# Redesigning a nanobody against a DsrE family protein

The target, a DsrE family protein from Alphaproteobacteria: MHESPSQPLLTIVTSKDPQTQLMALILTNAAMQKGAKPRILLCSAAGDLALKAPPASATAPLAPKGMSPQKLLQNLMANGVAVEVCAIYLPNRSLDKAALLDGIGVAMPDAVAEYILLENQKFLNF

The starting nanobody, numbered sequentially rather than by an antibody scheme: QVQLQESGGGLVQAGGSLRLSCAASGSVSSKDILGWYRQAPGKQREFVAISLLGLGFYAGSVKGRFTISRDNAKNTVYLQMNSLEPEDTAVYYCNVLSSDDEYWGQGTQVTVSA

Structure prediction before any mutation:
Amino acid sequence: MHESPSQPLLTIVTSKDPQTQLMALILTNAAMQKGAKPRILLCSAAGDLALKAPPASATAPLAPKGMSPQKLLQNLMANGVAVEVCAIYLPNRSLDKAALLDGIGVAMPDAVAEYILLENQKFLNF
Amino acid sequence: QVQLQESGGGLVQAGGSLRLSCAASGSVSSKDILGWYRQAPGKQREFVAISLLGLGFYAGSVKGRFTISRDNAKNTVYLQMNSLEPEDTAVYYCNVLSSDDEYWGQGTQVTVSA
């Protein structure tokens, strides 16, 4: 008898640097292809990836394949990856939730703490 | 599903105090983010304070003068505003933010005269 593994992964992105943002998402996608169940938490400057009107760095294509951080984020969302901004992101930007891309939620710290405390939880931090 | 009604606004002289209240109708979890925002004429709505798991977070312009609190039994959030300045003049809005939903009150006017 064989049980299918399920490997929770929490990818936390804080960096404003688009190459760092893109690499975090590339590794998250690669982990998903290897059976991880990722969630993405965008904090601080990386929360700008979640905006309907993002900074130019979020949409600018990067070599070698011309992928942008926000485009890959949206591809991951289309594949069922949960994406949330940190709870204090919107207040500190004086934005309301309508400024976020559809499907992106707000991470309640209590709920995130439950994920953090899962026995087999793995993390990527950028 | 959640309706918010602010009260306690009014006219006050600089240096004075006001206490705003926001009564929520419907279910508001103790884990939701409750907050106050304000909008001065001709300006964008801006963050003032939030209550998050018993912690208060404040905009720099009001830190030390304003205190947010909540009474879960009354389903009410408060903003105590001390040492008011003319620059605090605005419509103050109550806000509730959960993972999927956001609710706004109608606003209460605060006017601080020199």

All structures and binding effects here are model predictions, and experiments might tell a different story.

## Round 1: positions 97 and 99

With isoleucine in place of Leu97 and threonine in place of Ser99, both in CDR3, the nanobody was predicted to bind more weakly. Leu97 had rested against the target's Lys97 and Val106, while Ser99 made a backbone hydrogen bond to that valine. Both new side chains branch close to the backbone and may have crowded it, but the variant could not be placed reliably enough to tell. The starting design stayed.

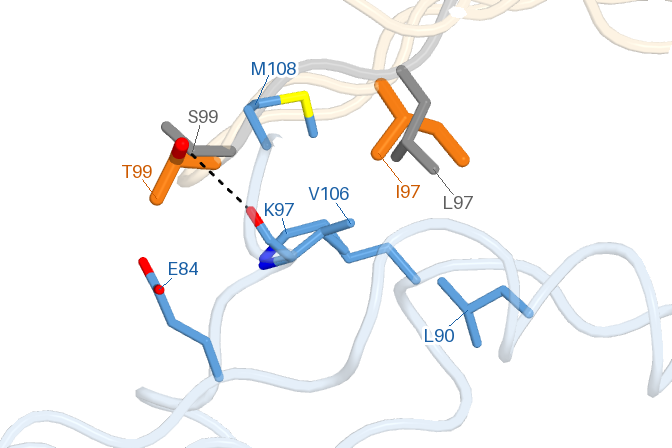
Isoleucine for Leu97 and threonine for Ser99 near target Lys97 and Val106, with old side chains gray, new ones orange and target residues blue. Only one of the repeated predictions is pictured each time, with dashes for its possible hydrogen bonds; the text goes by what most predictions agree on, which may be fewer bonds.

## Round 2: positions 31 and 33

Glycine in place of Lys31 and leucine in place of Ile33, in CDR1, weakened predicted binding. The lysine had lain against the target's Asp110, and the isoleucine against its Ala87 and Met108. No dependable complex emerged to show which change mattered, and neither was kept.

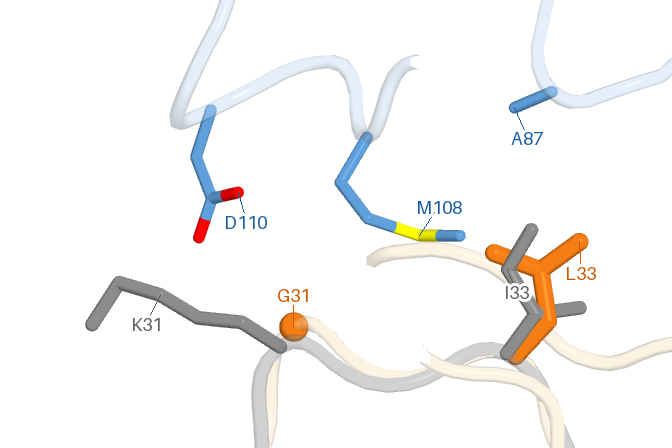
Glycine for Lys31 and leucine for Ile33, with target Ala87, Met108 and Asp110.

## Round 3: positions 57 and 102

A variant with leucine in place of Phe57 in CDR2 and glutamine in place of Glu102 in CDR3 was predicted to bind more tightly. Glu102 had held a negative charge beside the target's Asp96. Neutral glutamine still fitted against Asp96 and Lys97 and hydrogen-bonded to the latter's backbone, presumably without the repulsion. Leu57 grazed the target's Ile88, where phenylalanine had made no consistent contact. Either could have helped, and both were carried forward.

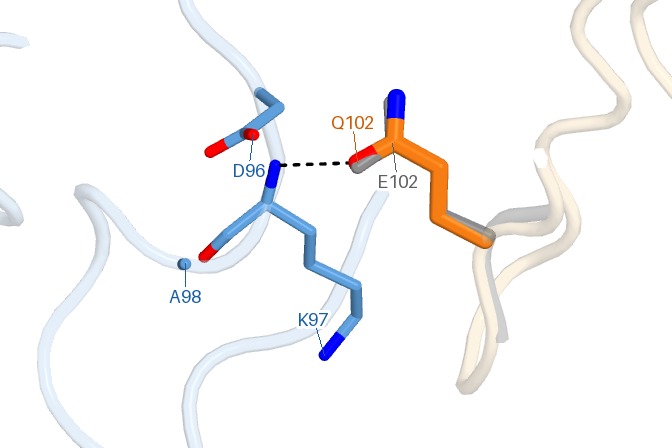
Glutamine for Glu102, with target Asp96, Lys97 and Ala98.

## Round 4: positions 52 and 98

Phenylalanine in place of Leu52 and asparagine in place of Ser98 gave a nanobody predicted to bind much more weakly than the best design so far. Leu52 had sat against the target's Pro109, while Ser98 only brushed its Val106 and Met108. Larger side chains may not have fitted, though the modelled complex was too uncertain to confirm that. Both were dropped.

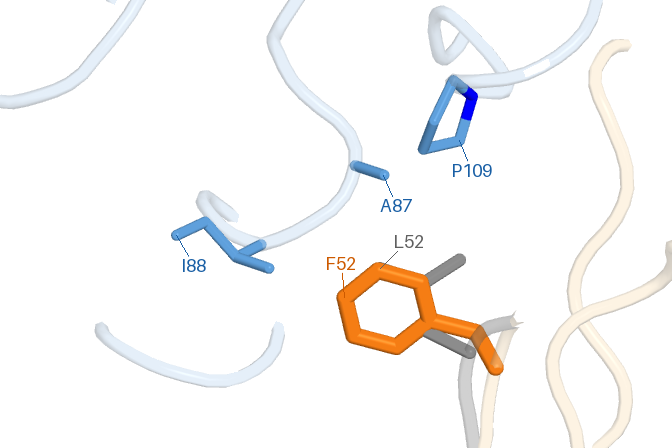
Phenylalanine for Leu52, with target Ala87, Ile88 and Pro109.

## Round 5: positions 31, 33 and 99

Glycine in place of Lys31, glutamine in place of Ile33 and arginine in place of Ser99 tightened predicted binding. Arg99 preserved the backbone hydrogen bond to the target's Val106 and added a salt bridge to its Glu84, despite the like charge of target Arg39 nearby. The new CDR1 residues touched the target more lightly than the old ones.

Elsewhere, the nanobody's Tyr37 gained a hydrogen bond to the backbone of target Leu95, and its Phe47 and Leu53 gained contact with target Ser94 and Pro109, respectively. The salt bridge was a plausible contributor, but the swaps came together and were kept together.

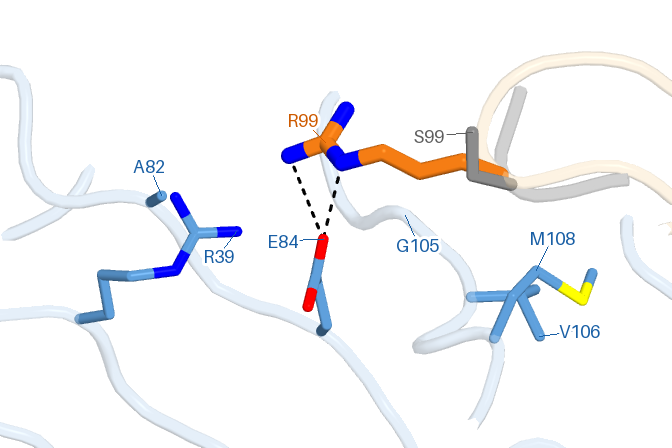
Arginine for Ser99, with target Arg39, Glu84 and Val106.

## Round 6: positions 99 and 102

With serine in place of Arg99 and glutamate in place of Gln102, the design was predicted to bind much more weakly. Serine held the backbone bond to the target's Val106 but lost the salt bridge to its Glu84. Glutamate gave up a hydrogen bond that Gln102 now made to target Asp96 and set a like charge beside it. Both changes probably worsened the match to this acidic surface, and the round 5 design remained.

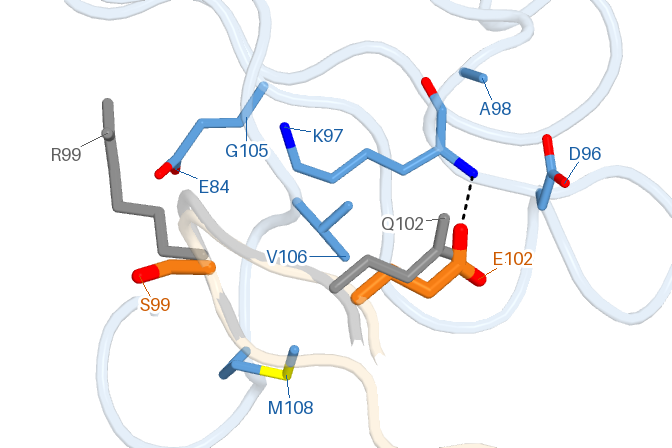
Serine for Arg99 and glutamate for Gln102, with target Glu84, Asp96 and Val106.

## Round 7: positions 50 and 101

Valine in place of Ile50 in CDR2 and glutamate in place of Asp101 in CDR3 produced a nanobody predicted to bind more tightly. Locally, little changed: valine still met the target's Pro91, and glutamate only skimmed its Lys97, as aspartate had. However, the nanobody's Gln33 now hydrogen-bonded to the backbone of target Ala87 and lay against Met108, while its Tyr37 reached target Asp96. The smaller valine may have let the surfaces settle closer. This became the best design so far.

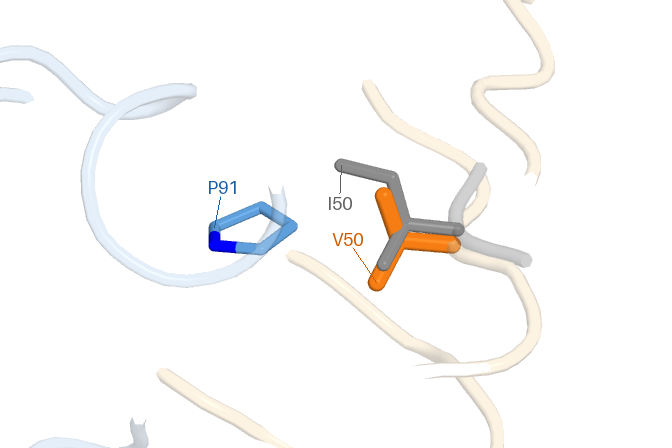
Valine for Ile50, with target Pro91.

## Round 8: positions 33 and 99

Methionine in place of Gln33 and serine in place of Arg99 left predicted binding about the same. Methionine traded the hydrogen bond to the target's Ala87 for nonpolar contact with it and stayed against Met108. Serine lost the salt bridge to target Glu84. Either methionine made up for that loss or the bridge mattered less than it appeared to. The round 7 design was retained.

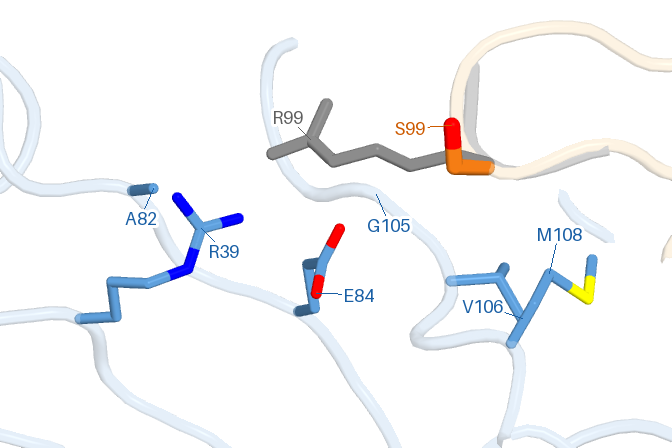
Serine for Arg99, with target Arg39, Glu84 and Val106.

## Round 9: positions 50, 99 and 102

Isoleucine in place of Val50, serine in place of Arg99 and glutamate in place of Gln102 made a variant predicted to bind far more weakly. The outgoing residues had engaged the target's Pro91, Glu84 and Asp96, respectively. The new complex could not be modelled with confidence, though the result echoed round 6, which shared the CDR3 swaps. Nothing was carried forward.

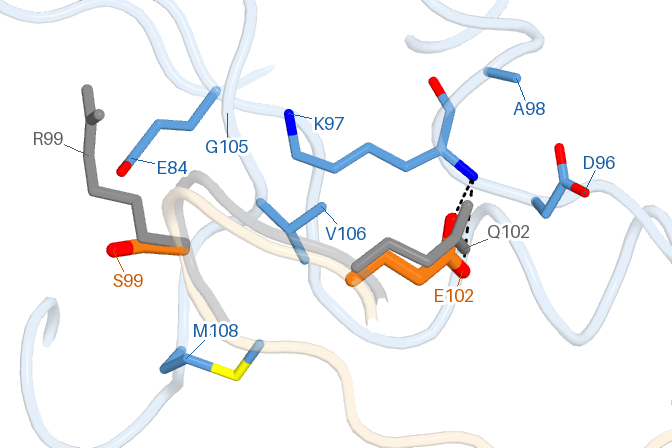
Serine for Arg99 and glutamate for Gln102, with target Glu84, Asp96 and Lys97.

## Round 10: positions 57 and 101

Aspartate in place of both Leu57 and Glu101 sharply weakened predicted binding. Leu57 had by now settled against the target's Ile88, whereas Glu101 only brushed its Lys97. No reliable arrangement was found. Since earlier designs had tolerated Asp101, a charge next to the hydrophobic isoleucine seemed the likelier cause. Both swaps were discarded.

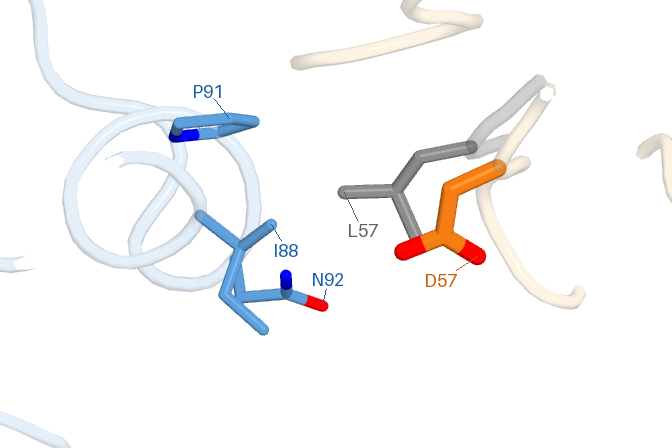
Aspartate for Leu57, with target Ile88, Pro91 and Asn92.

## Round 11: positions 32 and 97

With tyrosine in place of Asp32 and isoleucine in place of Leu97, the nanobody was predicted to bind more tightly. Tyrosine, like aspartate, only grazed the target's Met108. Isoleucine stayed against target Val106 but lost contact with the target's Lys97, so the contacts did not explain the gain. Ile97 had also appeared in round 1, suggesting that its effect depended on the accompanying residues. Both swaps joined the best design so far.

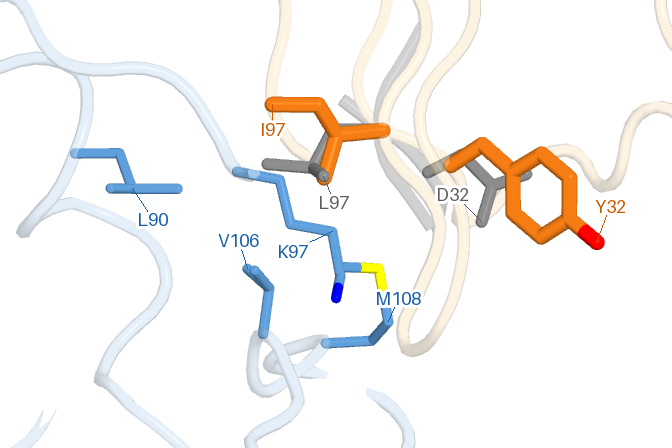
Tyrosine for Asp32 and isoleucine for Leu97, with target Lys97, Val106 and Met108.

## Round 12: positions 31, 50 and 99

Glutamine in place of Gly31, tryptophan in place of Val50 and tyrosine in place of Arg99 yielded a design predicted to bind much more weakly. Position 31 remained at the fringe, and tryptophan still met the target's Pro91, though with far more bulk. Tyr99 lay against target Glu84 and Gly105 and added a backbone hydrogen bond to target Lys97, but could not form the salt bridge. Crowding or the lost charge may have been responsible, and the round 11 design stayed.

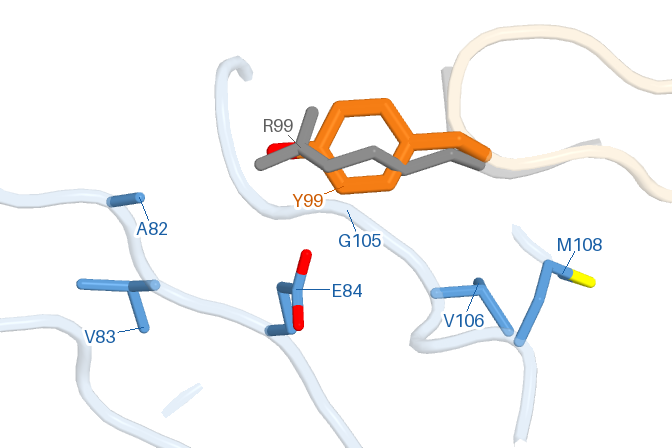
Tyrosine for Arg99, with target Glu84, Gly105 and Val106.

## Round 13: positions 32, 52 and 99

Predicted binding weakened with phenylalanine in place of Tyr32, isoleucine in place of Leu52 and asparagine in place of Arg99. Phe32 still skimmed the target's Met108, and Ile52 kept leucine's contacts with its Ala87 and Pro109. The clearest difference was that short, neutral Asn99 did not reach target Glu84, a possible reason for the decline. None was adopted.

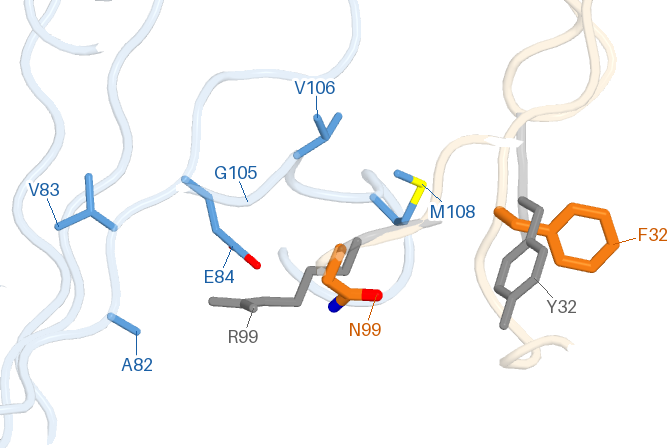
Phenylalanine for Tyr32 and asparagine for Arg99, with target Glu84, Val106 and Met108.

## Round 14: positions 57, 99 and 100

A variant carrying phenylalanine in place of Leu57, serine in place of Arg99 and glutamate in place of Asp100 was predicted to bind far more weakly. Phe57 still touched the target's Ile88, and Glu100 kept the backbone hydrogen bond to its Lys97. The salt bridge to target Glu84 disappeared, but round 8 had absorbed that loss, so the other swaps may have contributed. All were set aside.

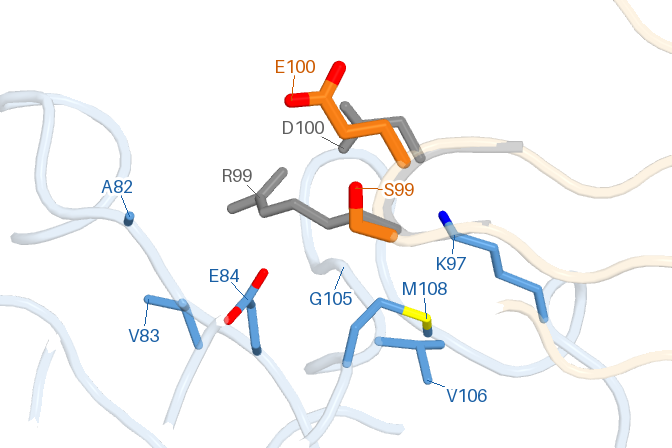
Serine for Arg99 and glutamate for Asp100, with target Glu84, Lys97 and Val106.

## Round 15: positions 53 and 99

Phenylalanine in place of Leu53 and tyrosine in place of Arg99 greatly weakened predicted binding. Phe53 held on to the target's Pro109 but lost Asp110, and the nanobody's neighboring Leu52 slipped off that proline, suggesting a disturbed CDR2. Tyr99 touched target Glu84 and Gly105 without a salt bridge. The nanobody's Ile97 gained contact with target Asp96, evidently too little to compensate, and the variant was dropped.

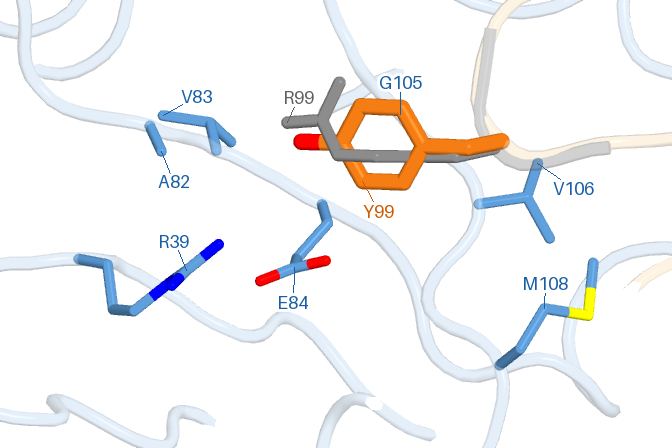
Tyrosine for Arg99, with target Arg39, Glu84 and Gly105.

## Round 16: positions 99 and 102

With serine in place of Arg99 and glutamate in place of Gln102, the nanobody was predicted to bind much more weakly. As in round 6, the salt bridge to target Glu84 vanished and a negative charge replaced the hydrogen bond to target Asp96. The nanobody's framework Arg45 formed a salt bridge with that aspartate, but it did not rescue the variant. The round 11 design stood.

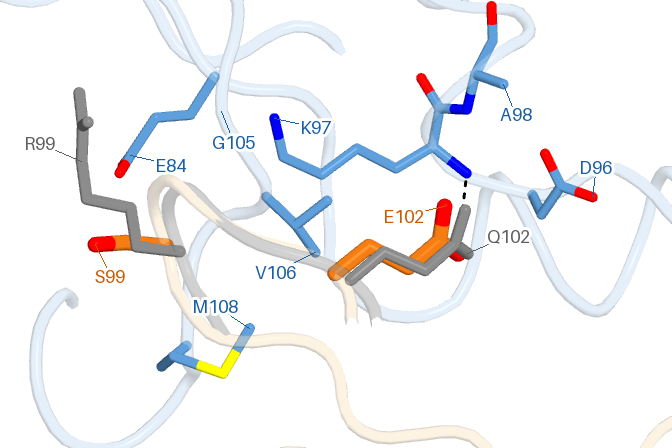
Serine for Arg99 and glutamate for Gln102, with target Glu84, Asp96 and Lys97.

## Round 17: positions 50 and 99

Isoleucine in place of Val50 and tryptophan in place of Arg99 led to far weaker predicted binding. Valine had rested on the target's Pro91, and arginine had paired with its Glu84. The variant's position on the target was uncertain. Earlier designs had accommodated Ile50, making the bulky, uncharged tryptophan the stronger suspect. Neither was kept.

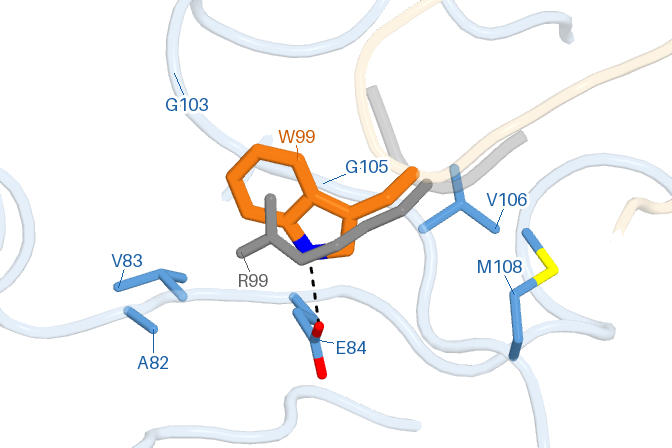
Tryptophan for Arg99, with target Glu84, Gly105 and Val106.

## Round 18: positions 53 and 99

Proline in place of Leu53 and phenylalanine in place of Arg99 gave a design predicted to bind much more weakly. Pro53 only brushed the target's Asp110, and both it and the nanobody's Leu52 lost contact with target Pro109. Phe99 lay against target Glu84 and Gly105 but lacked both the salt bridge and the backbone bond to Val106. Both loops appeared to lose their grip, and the swaps were discarded.

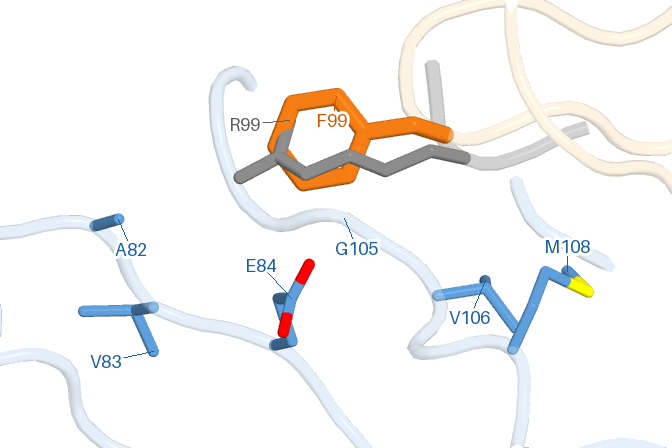
Phenylalanine for Arg99, with target Glu84, Gly105 and Val106.

## What this target wants from a binder

The best design overall came from round 11 and was predicted to bind much more tightly than the starting nanobody, with a confidently modelled interface. It carried the swaps from rounds 3, 5, 7 and 11.

Its sequence: QVQLQESGGGLVQAGGSLRLSCAASGSVSSGYQLGWYRQAPGKQREFVAVSLLGLGLYAGSVKGRFTISRDNAKNTVYLQMNSLEPEDTAVYYCNVISRDEQYWGQGTQVTVSA

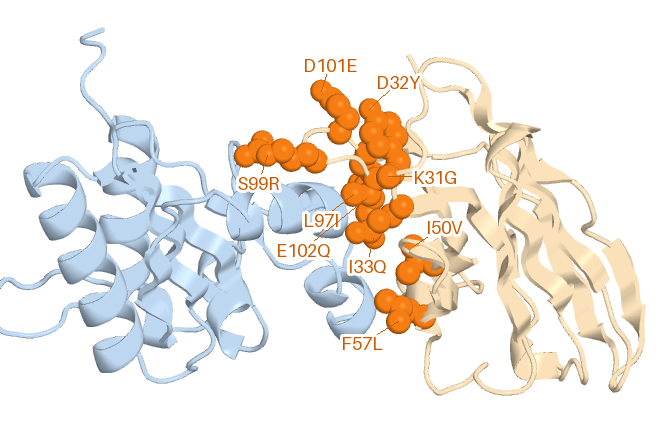
The final complex, with the target pale blue, the nanobody pale orange and side chains that differ from the start as orange spheres.

The predictions favored modestly sized aliphatic side chains against the target's hydrophobic residues: the nanobody's Val50 on Pro91, Leu52 and Leu53 around Pro109, Leu57 on Ile88 and Ile97 on Val106. At binder position 33, glutamine or methionine could serve target Ala87 and Met108. The framework contributed too, with Tyr37, Phe47 and Trp104 along the target's stretch from Pro91 to Asp96.

In CDR3, the predictions favored neutral, hydrogen-bonding Gln102 beside target Asp96, and long, positive Arg99 reaching target Glu84, although serine at 99 did about as well when paired with Met33. Backbone hydrogen bonds from this loop to the target's Lys97 and Val106 completed the interface.

The predictions argued against a negative charge at binder position 57 or 102, aromatic rings at 50, 52, 53 or 99, and proline at 53. Because every round combined swaps, these preferences are inferences from combinations rather than effects shown for single residues.